User: The target is the zinc-dependent sulfurtransferase SufU: MQLDDLYRQVIMDHYQHPRNQGRIEGDALSIDMKNPTCGDEITLQLQIEDNIVKDVRFKGVGCSISMASASMMTEAIKGKTVEEALILSEEFRKMMKGEEVDDEELGDLESLAGVSKFPARIKCATLAWHAFERSAK

The starting binder is a nanobody: EVQLLESGGGLVQPGGSLRLSCAASGRSISEFLMAWFRQAPGKERELVSEILQEGNTHYADSVKGRFTISRDNSKNTLYLQMNSLKPEDTAVYYCNALDLRRRDPSEYWGQGTLVTVSS

Predicted complex (target, then binder):
């Protein structure tokens, strides 16, 4: 299997088999975000206890890139402190700009690196991260 | 290398319908994440709809229930059926093909077809 096929396979896996899709029963922060340029919409729910993201779920409608990014984000931030998750969010934003990043923390998110070359899709990839950032402030 | 050619645009009254076509040559559209974008004067280009290789579709909120994306792999053609058109749908519509399987992923655009919705 060539490396290029791996990128697509990871994106499609998260799109077709999203992690943490659904809702949190009980007490949770809930943030709705829309992509201002393409109509993607996500609801992000967070359960933060003692500065740790104890649970995170998402629902929504969106292009394949936005939904895969949301799935990858929820998997990556679950169990992290809010500060650790915000650092990861900044690394992801740097990757979308084509900047050097510490890719050890990114995991599956590296599959989205090529999106930085497609300005029309960058907002798709960042929607869930903006929702997280708003909820954590 | 792939070439994309849109057709089917034109002038239509509010409430009318148009069907856009995007004929592809060079490579099969089955290799790509296919999409329609549009750009109204003075605005950023926006995603209208996309269709995945498996047939799953996505629509911008502004067009849901009115527009239908589809494709015919045997004719190597992507379609956008636009019903209940509104003046807000006036834009140049672009066909887009995105190949995420490559280490150096590639994107292709058509030249666009103009849709004008006016009395």
């Amino acid at each position: 299997m060539q490396l290029d096929d791996l990128y697509r396979q990871v994106i499609m896996d998260h799109y077709q088999h999203p992690r943490n899709q659904g809702r949190i029963e009980g007490d949770a922060l809930s943030i709705d975000m829309k992509n201002p340029t393409c109509g993607d919409e996500i609801t992000l729910q967070l359960q933060i206890e003692d500065n740790i993201v104890k649970d995170v779920r998402f629902k929504g409608v969106g292009c394949s890139i936005s939904m895969a990014s949301a799935s990858m984000m929820t998997e990556a931030i679950k169990g992290k402190t809010v500060e650790e998750a915000l650092i990861l969010s900044e690394e992801f934003r740097k990757m979308m700009k084509g900047e050097e990043v510490d890719d050890e923390e990114l995991g599956d998110l590296e599959s989205l690196a090529g999106v930085s070359k497609f300005p029309a899709r960058i907002k798709c990839a960042t929607l869930a991260w903006h929702a997280f950032e708003r909820s954590a402030k | 290398e792939v070439q994309l050619l849109e057709s089917g645009g034109g002038l239509v009254q509010p409430g009318g319908s148009l069907r856009l076509s995007c004929a592809a040559s060079g490579r099969s559209i089955s290799e790509f994440l296919m999409a329609w974008f549009r750009q109204a004067p003075g605005k950023e280009r926006e995603l209208v709809s996309e269709i995945l290789q498996e047939g799953n579709t996505h629509y911008a909120d502004s067009v849901k229930g009115r527009f239908t994306i589809s494709r015919d792999n045997s004719k190597n053609t992507l379609y956008l059926q636009m019903n209940s058109l509104k003046p807000e749908d006036t834009a140049v519509y672009y066909c887009n093909a995105l190949d995420l399987r490559r280490r150096d992923p590639s994107e292709y655009w058509g030249q666009g077809t103009l849709v004008t919705v006016s009395s």

Where do they meet?

Expert: All structures and outcomes here are computed predictions, not measurements. Numbering runs sequentially along each chain, without an antibody scheme.

The binder's CDR2 lies against a target helix bearing Arg8, Met12, Tyr15 and Gln16, and reaches target Gly62, Cys63, Ser64 and Arg121. CDR3 gathers around target Phe118, while the framework meets target Cys38, Ala120 and Lys123.

User: What does the first trial, Ala35Ser with Ser106Phe, do?

Expert: Binder Ala35 in CDR1 grazes target Arg121, and Ser106 in CDR3 grazes target Phe118. Predicted binding is essentially unchanged, so the starting design stays. The new Ser35 hydrogen-bonds to target Arg121, while Phe106 remains marginal. An added hydrogen bond need not bring a gain, though the substitutions could also offset each other.

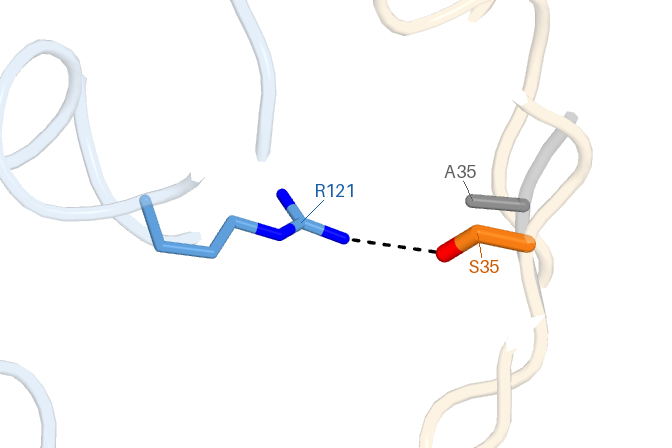
Ala35Ser is shown with the old side chain in gray, the new in orange and target Arg121 in blue. Dashes in these pictures mark polar contacts in a single prediction; a bond that most other predictions lack is treated as absent in the text.

User: What about Leu52Thr?

Expert: Leu52 in CDR2 rests against target Met12, Tyr15 and Ser64. Predicted binding is much stronger, making this the best design so far. Threonine keeps only the Met12 contact, and framework Glu46 now meets target Thr37. A smaller side chain may let the surrounding binder surface settle more comfortably.

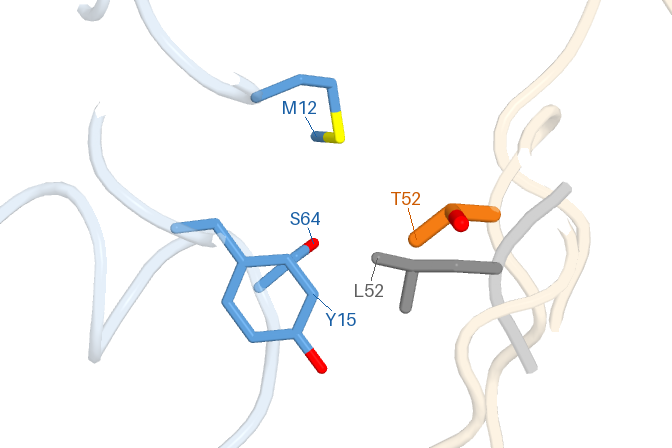
Leu52Thr is shown with target Met12, Tyr15 and Ser64.

User: With Thr52 in place, how does Asp104Glu fare?

Expert: Asp104 in CDR3 only brushes target Lys117. The substitution is predicted to impair binding and is dropped. Glutamate finds no lasting partner, and binder Gln53 loses its hydrogen bond to target Arg8. Since the charge is the same, the extra length may be disturbing the loops.

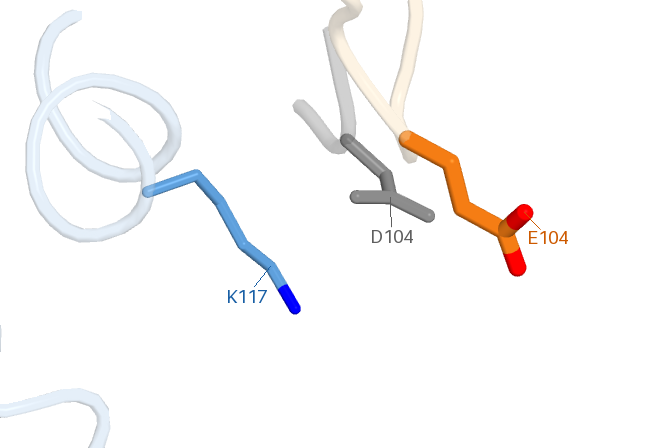
Asp104Glu is shown with target Lys117.

User: And Leu100Ile?

Expert: Leu100 in CDR3 lies against target Arg8, and their backbones share a hydrogen bond. Predicted binding is about the same, and leucine stays. Isoleucine instead contacts target Ile11, Gly114, Val115 and Phe118, while binder Pro105 loses its contacts with Gly114 and Phe118. This looks like an even trade in packing.

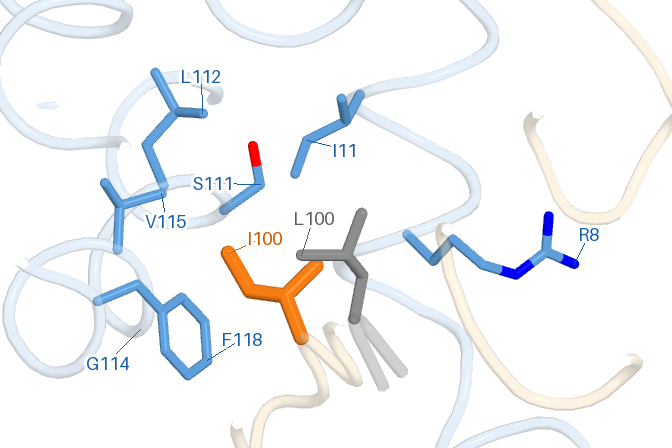
Leu100Ile is shown with target residues including Arg8, Ile11, Gly114, Val115 and Phe118.

User: What happens with Leu100Arg?

Expert: This replaces the same leucine beside target Arg8. The modelled interface deteriorates sharply, and the binder can no longer be placed reliably. Repulsion between the arginines is plausible, but there are no dependable contacts to confirm it.

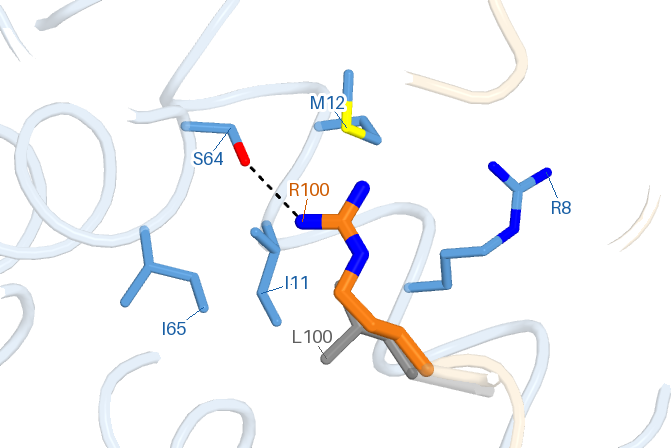
Leu100Arg is shown with target Arg8, Ile11, Met12, Ser64 and Ile65.

User: How does Thr52Lys compare?

Expert: Binder Thr52 sits against target Met12. Predicted binding is greatly reduced, so threonine stays. No trustworthy bound arrangement emerges. A long, charged lysine probably fits poorly in this partly hydrophobic spot, where even leucine fares worse than threonine.

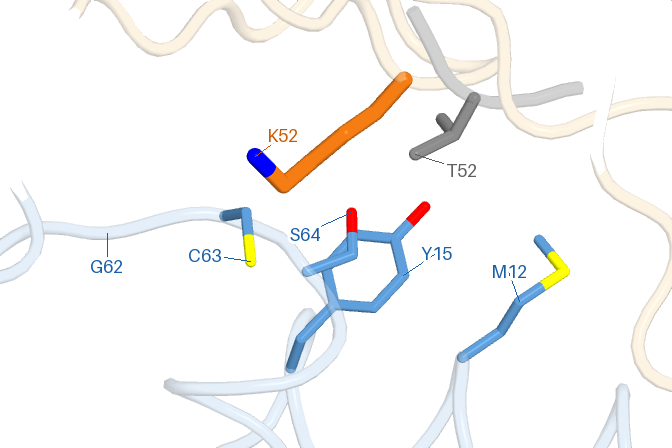
Thr52Lys is shown with target Met12, Tyr15, Gly62, Cys63 and Ser64.

User: What does Leu100Glu do?

Expert: Binder Leu100 again starts with its packing and backbone hydrogen bond to target Arg8. Predicted binding is far weaker, and the substitution is discarded. Glutamate still touches Arg8, but loses the hydrogen bond and forms no salt bridge. With isoleucine tolerated and both charges costly, the position appears to need a hydrophobic side chain.

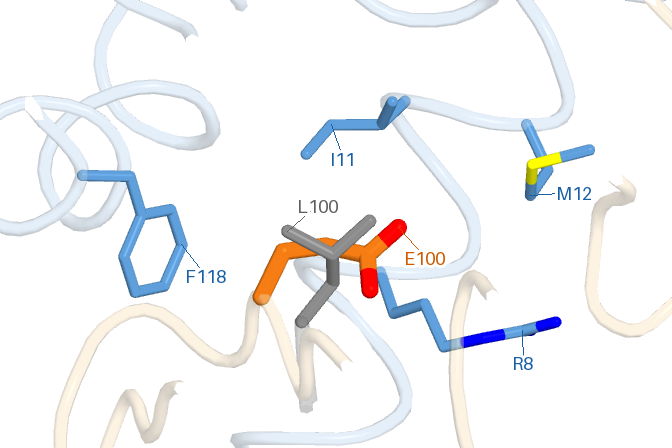
Leu100Glu is shown with target Arg8, Ile11, Met12 and Phe118.

User: And Glu54Ala?

Expert: In the best design so far, Glu54 of CDR2 forms a salt bridge with target Arg8. Alanine is predicted to impair binding and is not kept. It only skims target Gln16, and binder Gln53 also loses its hydrogen bond to Arg8. The carboxylate may help hold that arginine against CDR2.

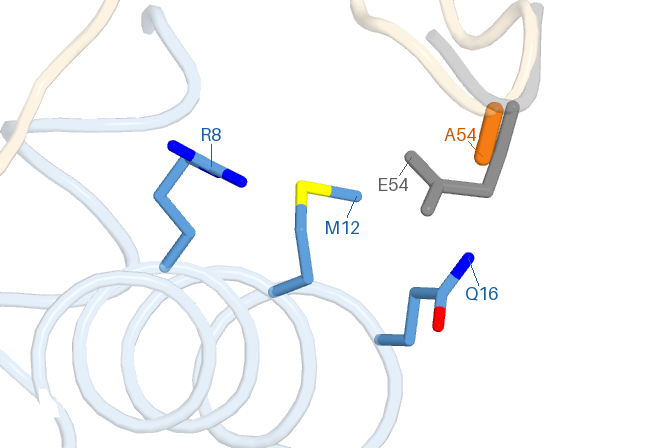
Glu54Ala is shown with target Arg8, Met12 and Gln16.

User: What comes of Glu50Pro?

Expert: Glu50 in CDR2 contacts target Cys63, hydrogen-bonds to the backbone and side chain of target Ser64, and forms a salt bridge with target Arg121. The modelled interface deteriorates severely, leaving no reliable placement. Proline cannot reproduce those polar interactions and may also distort the binder's backbone.

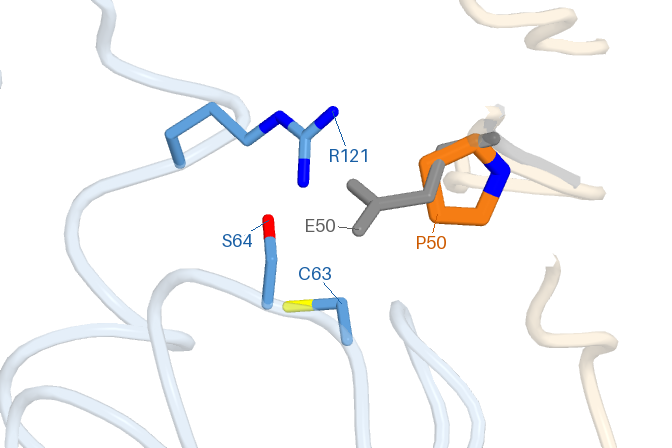
Glu50Pro is overlaid on the earlier design's pose, with target Cys63, Ser64 and Arg121.

User: What about Thr52Trp together with His58Tyr?

Expert: Both are in CDR2. Thr52 touches target Met12, while His58 rests on target Gly62 and Cys63 and hydrogen-bonds to the backbones of target Cys38 and Gly62. Predicted binding is reduced, so neither is kept.

Tryptophan spreads across target Arg8, Ile11, Met12 and Ser64, hydrogen-bonding to the serine. Tyrosine keeps histidine's packing but not its hydrogen bonds. Binder Leu47 also loses target Cys38, and binder Gln53 its bond to Arg8. The losses may outweigh the added packing, but neither substitution can be blamed alone.

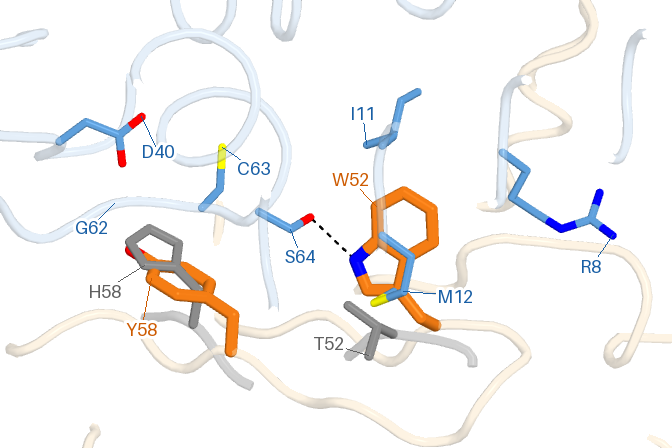
Thr52Trp and His58Tyr are shown with target residues including Arg8, Met12, Gly62, Cys63 and Ser64.

User: How does Glu50Leu fare?

Expert: It replaces the binder glutamate linking target Ser64 and Arg121. Predicted binding is much weaker, and the binder's position becomes uncertain. Leucine is similar in size and lacks proline's backbone constraint, which points to the missing carboxylate as the shared problem.

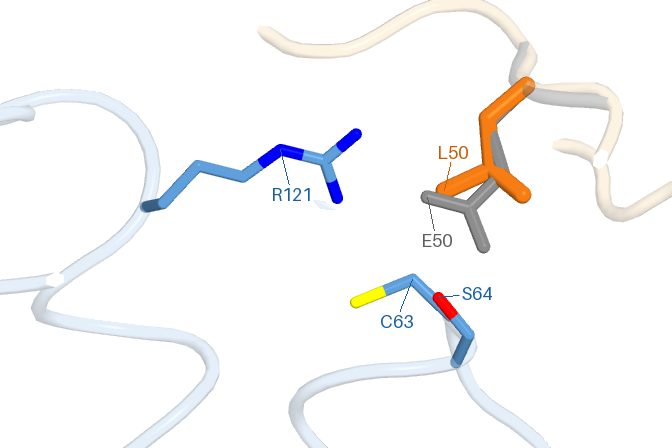
Glu50Leu is overlaid on the earlier design's pose, with target Cys63, Ser64 and Arg121.

User: And Arg101Ser with Asp104Asn?

Expert: In CDR3, Arg101 lies against target Asp4, Asp5 and Arg8, while Asp104 grazes target Lys117. The pair is predicted to improve binding and joins Thr52 in the best design so far.

Ser101 contacts target Asp4, which Asn104 just reaches. Binder Thr52, Glu54 and Leu100 gain contacts with target Tyr15, Gln16 and Gly114, respectively, although binder Gln53 and Glu54 lose their polar links to Arg8. Removing a positive charge near target Arg8 may help, but this trial isolates neither substitution.

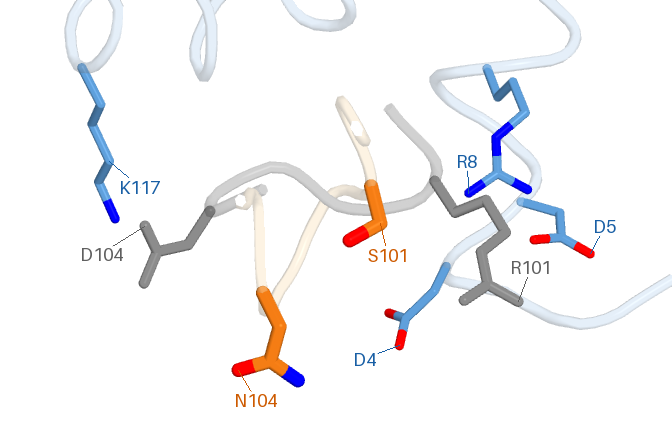
Arg101Ser and Asp104Asn are shown with target Asp4, Asp5, Arg8 and Lys117.

User: What does Glu107Ala do to that design?

Expert: Glu107 in CDR3 leans on target Phe118. Predicted binding is weaker, so glutamate stays. Alanine retains that contact, leaving the loss unexplained by packing partners. The negative charge may suit a target region that includes Lys117 and Arg121.

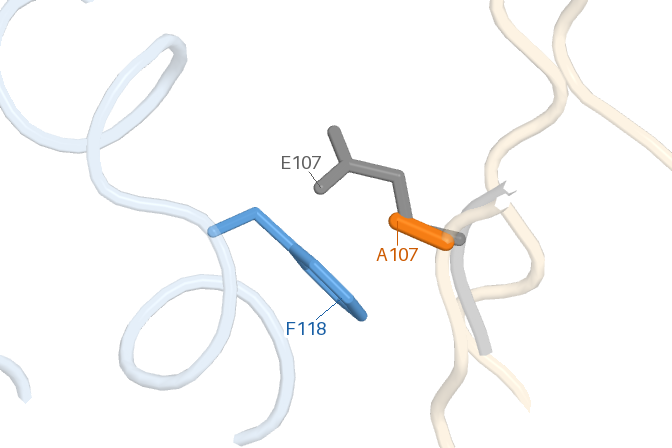
Glu107Ala is shown with target Phe118.

User: What about Asp99Glu?

Expert: Asp99 in CDR3 has no consistent contact with the target. The modelled interface deteriorates, and aspartate is retained. Glutamate brushes target Phe118 and binder Ser101 gains a hydrogen bond to target Asp4, but binder Leu33, Thr52 and Glu54 lose target Ile65, Tyr15 and Gln16, respectively. Aspartate may matter indirectly, by shaping the loop.

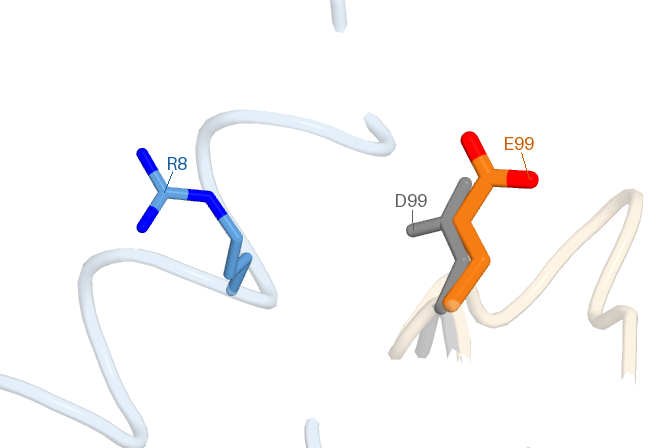
Asp99Glu is shown with target Arg8.

User: And Ser106Ala?

Expert: Binder Ser106 makes only glancing contact with target Phe118. Predicted binding is improved, and alanine is carried forward. Its own contact stays marginal, but binder Gln53 and Glu54 regain their hydrogen bond and salt bridge to target Arg8, and binder Leu98 meets target Arg121. Meanwhile, binder Leu33, Leu47 and Glu54 lose target Ile65, Arg121 and Gln16, respectively. The benefit seems indirect, perhaps a shift in how the loops sit.

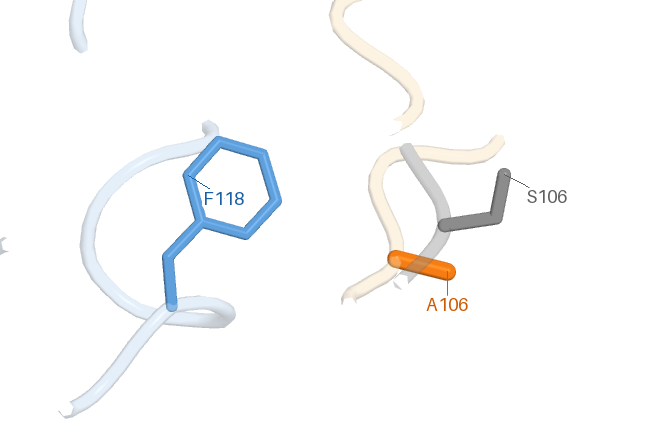
Ser106Ala is shown with target Phe118.

User: How does Glu107Gln compare?

Expert: Binder Glu107 still rests against target Phe118. Glutamine is predicted to impair binding greatly and is dropped. It keeps that contact, while binder Glu54 loses target Met12 and binder Ser101 packs more closely against target Asp4. Glutamine and alanine both remove the charge, suggesting an electrostatic role, though the contacts do not explain the size of this loss.

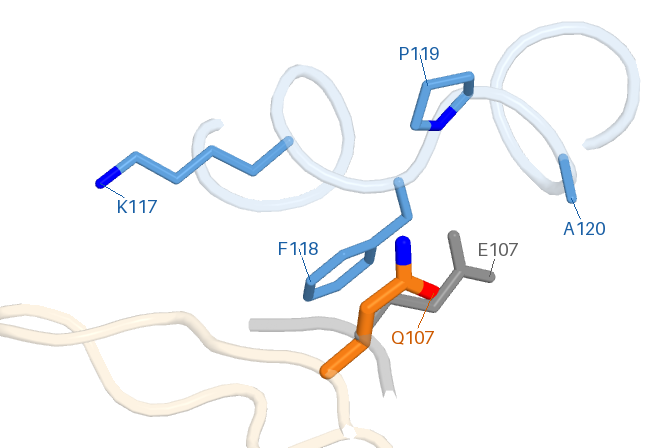
Glu107Gln is shown with target Lys117, Phe118, Pro119 and Ala120.

User: What happens with Leu100Arg plus Ser101Thr?

Expert: Binder Leu100 now contacts target Arg8 and Phe118, while binder Ser101 hardly reaches target Asp4. Predicted binding is far weaker, with no dependable bound arrangement. Arginine is the likely cause, since it has a similar effect alone in an earlier design. Threonine's contribution is unknown.

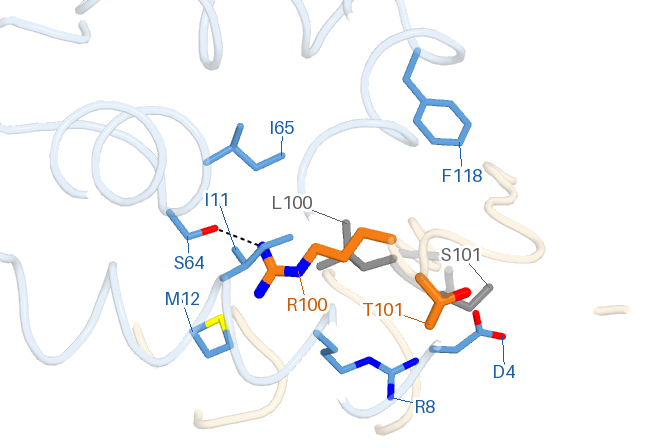
Leu100Arg and Ser101Thr are shown with target residues including Asp4, Arg8, Ile11 and Phe118.

User: And Glu50Tyr?

Expert: Binder Glu50 still touches target Cys63 and bonds with Ser64 and Arg121. Predicted binding is sharply reduced, and no convincing placement is found. Tyrosine's hydroxyl cannot supply a salt bridge, and its ring may crowd the site.

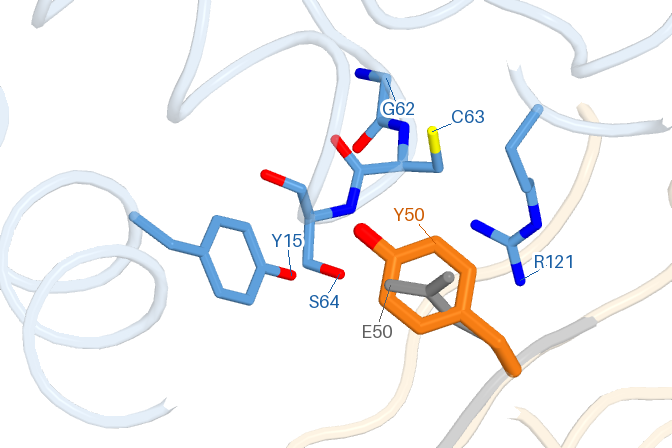
Glu50Tyr is overlaid on the earlier design's pose, with target Tyr15, Gly62, Cys63, Ser64 and Arg121.

User: Which design is best overall?

Expert: The one carrying Leu52Thr, Arg101Ser, Asp104Asn and Ser106Ala. Its predicted binding is much stronger than the starting design's, and its interface is modelled with confidence.

Its sequence is: EVQLLESGGGLVQPGGSLRLSCAASGRSISEFLMAWFRQAPGKERELVSEITQEGNTHYADSVKGRFTISRDNSKNTLYLQMNSLKPEDTAVYYCNALDLSRRNPAEYWGQGTLVTVSS

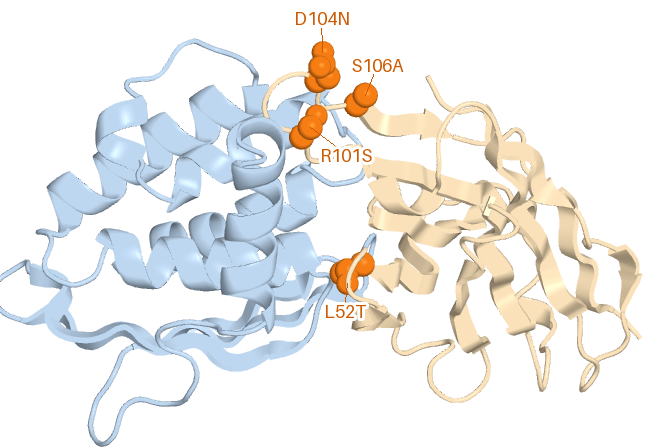
The final complex is shown with the target in pale blue, the binder in pale orange and the substituted side chains as orange spheres.

User: What does this target want from a binder?

Expert: The predictions favor glutamate at binder position 50, linking target Ser64 and Arg121, and leucine or isoleucine at 100, near target Arg8 and Phe118. They also favor a compact threonine at 52 against target Met12, glutamate at 54 beside target Arg8, and glutamate at 107 beside target Phe118. Binder His58 adds hydrogen bonds to the target backbone, and framework Phe37, Glu44 and Leu47 extend the interface, though none of these is varied alone.

Elsewhere in CDR3, the predictions prefer alanine at 106 and the pairing of Ser101 with Asn104. They argue against replacing binder Glu50, putting a charge at 100, neutralizing Glu107, placing a long side chain at 52, or lengthening aspartate to glutamate at 99 or 104.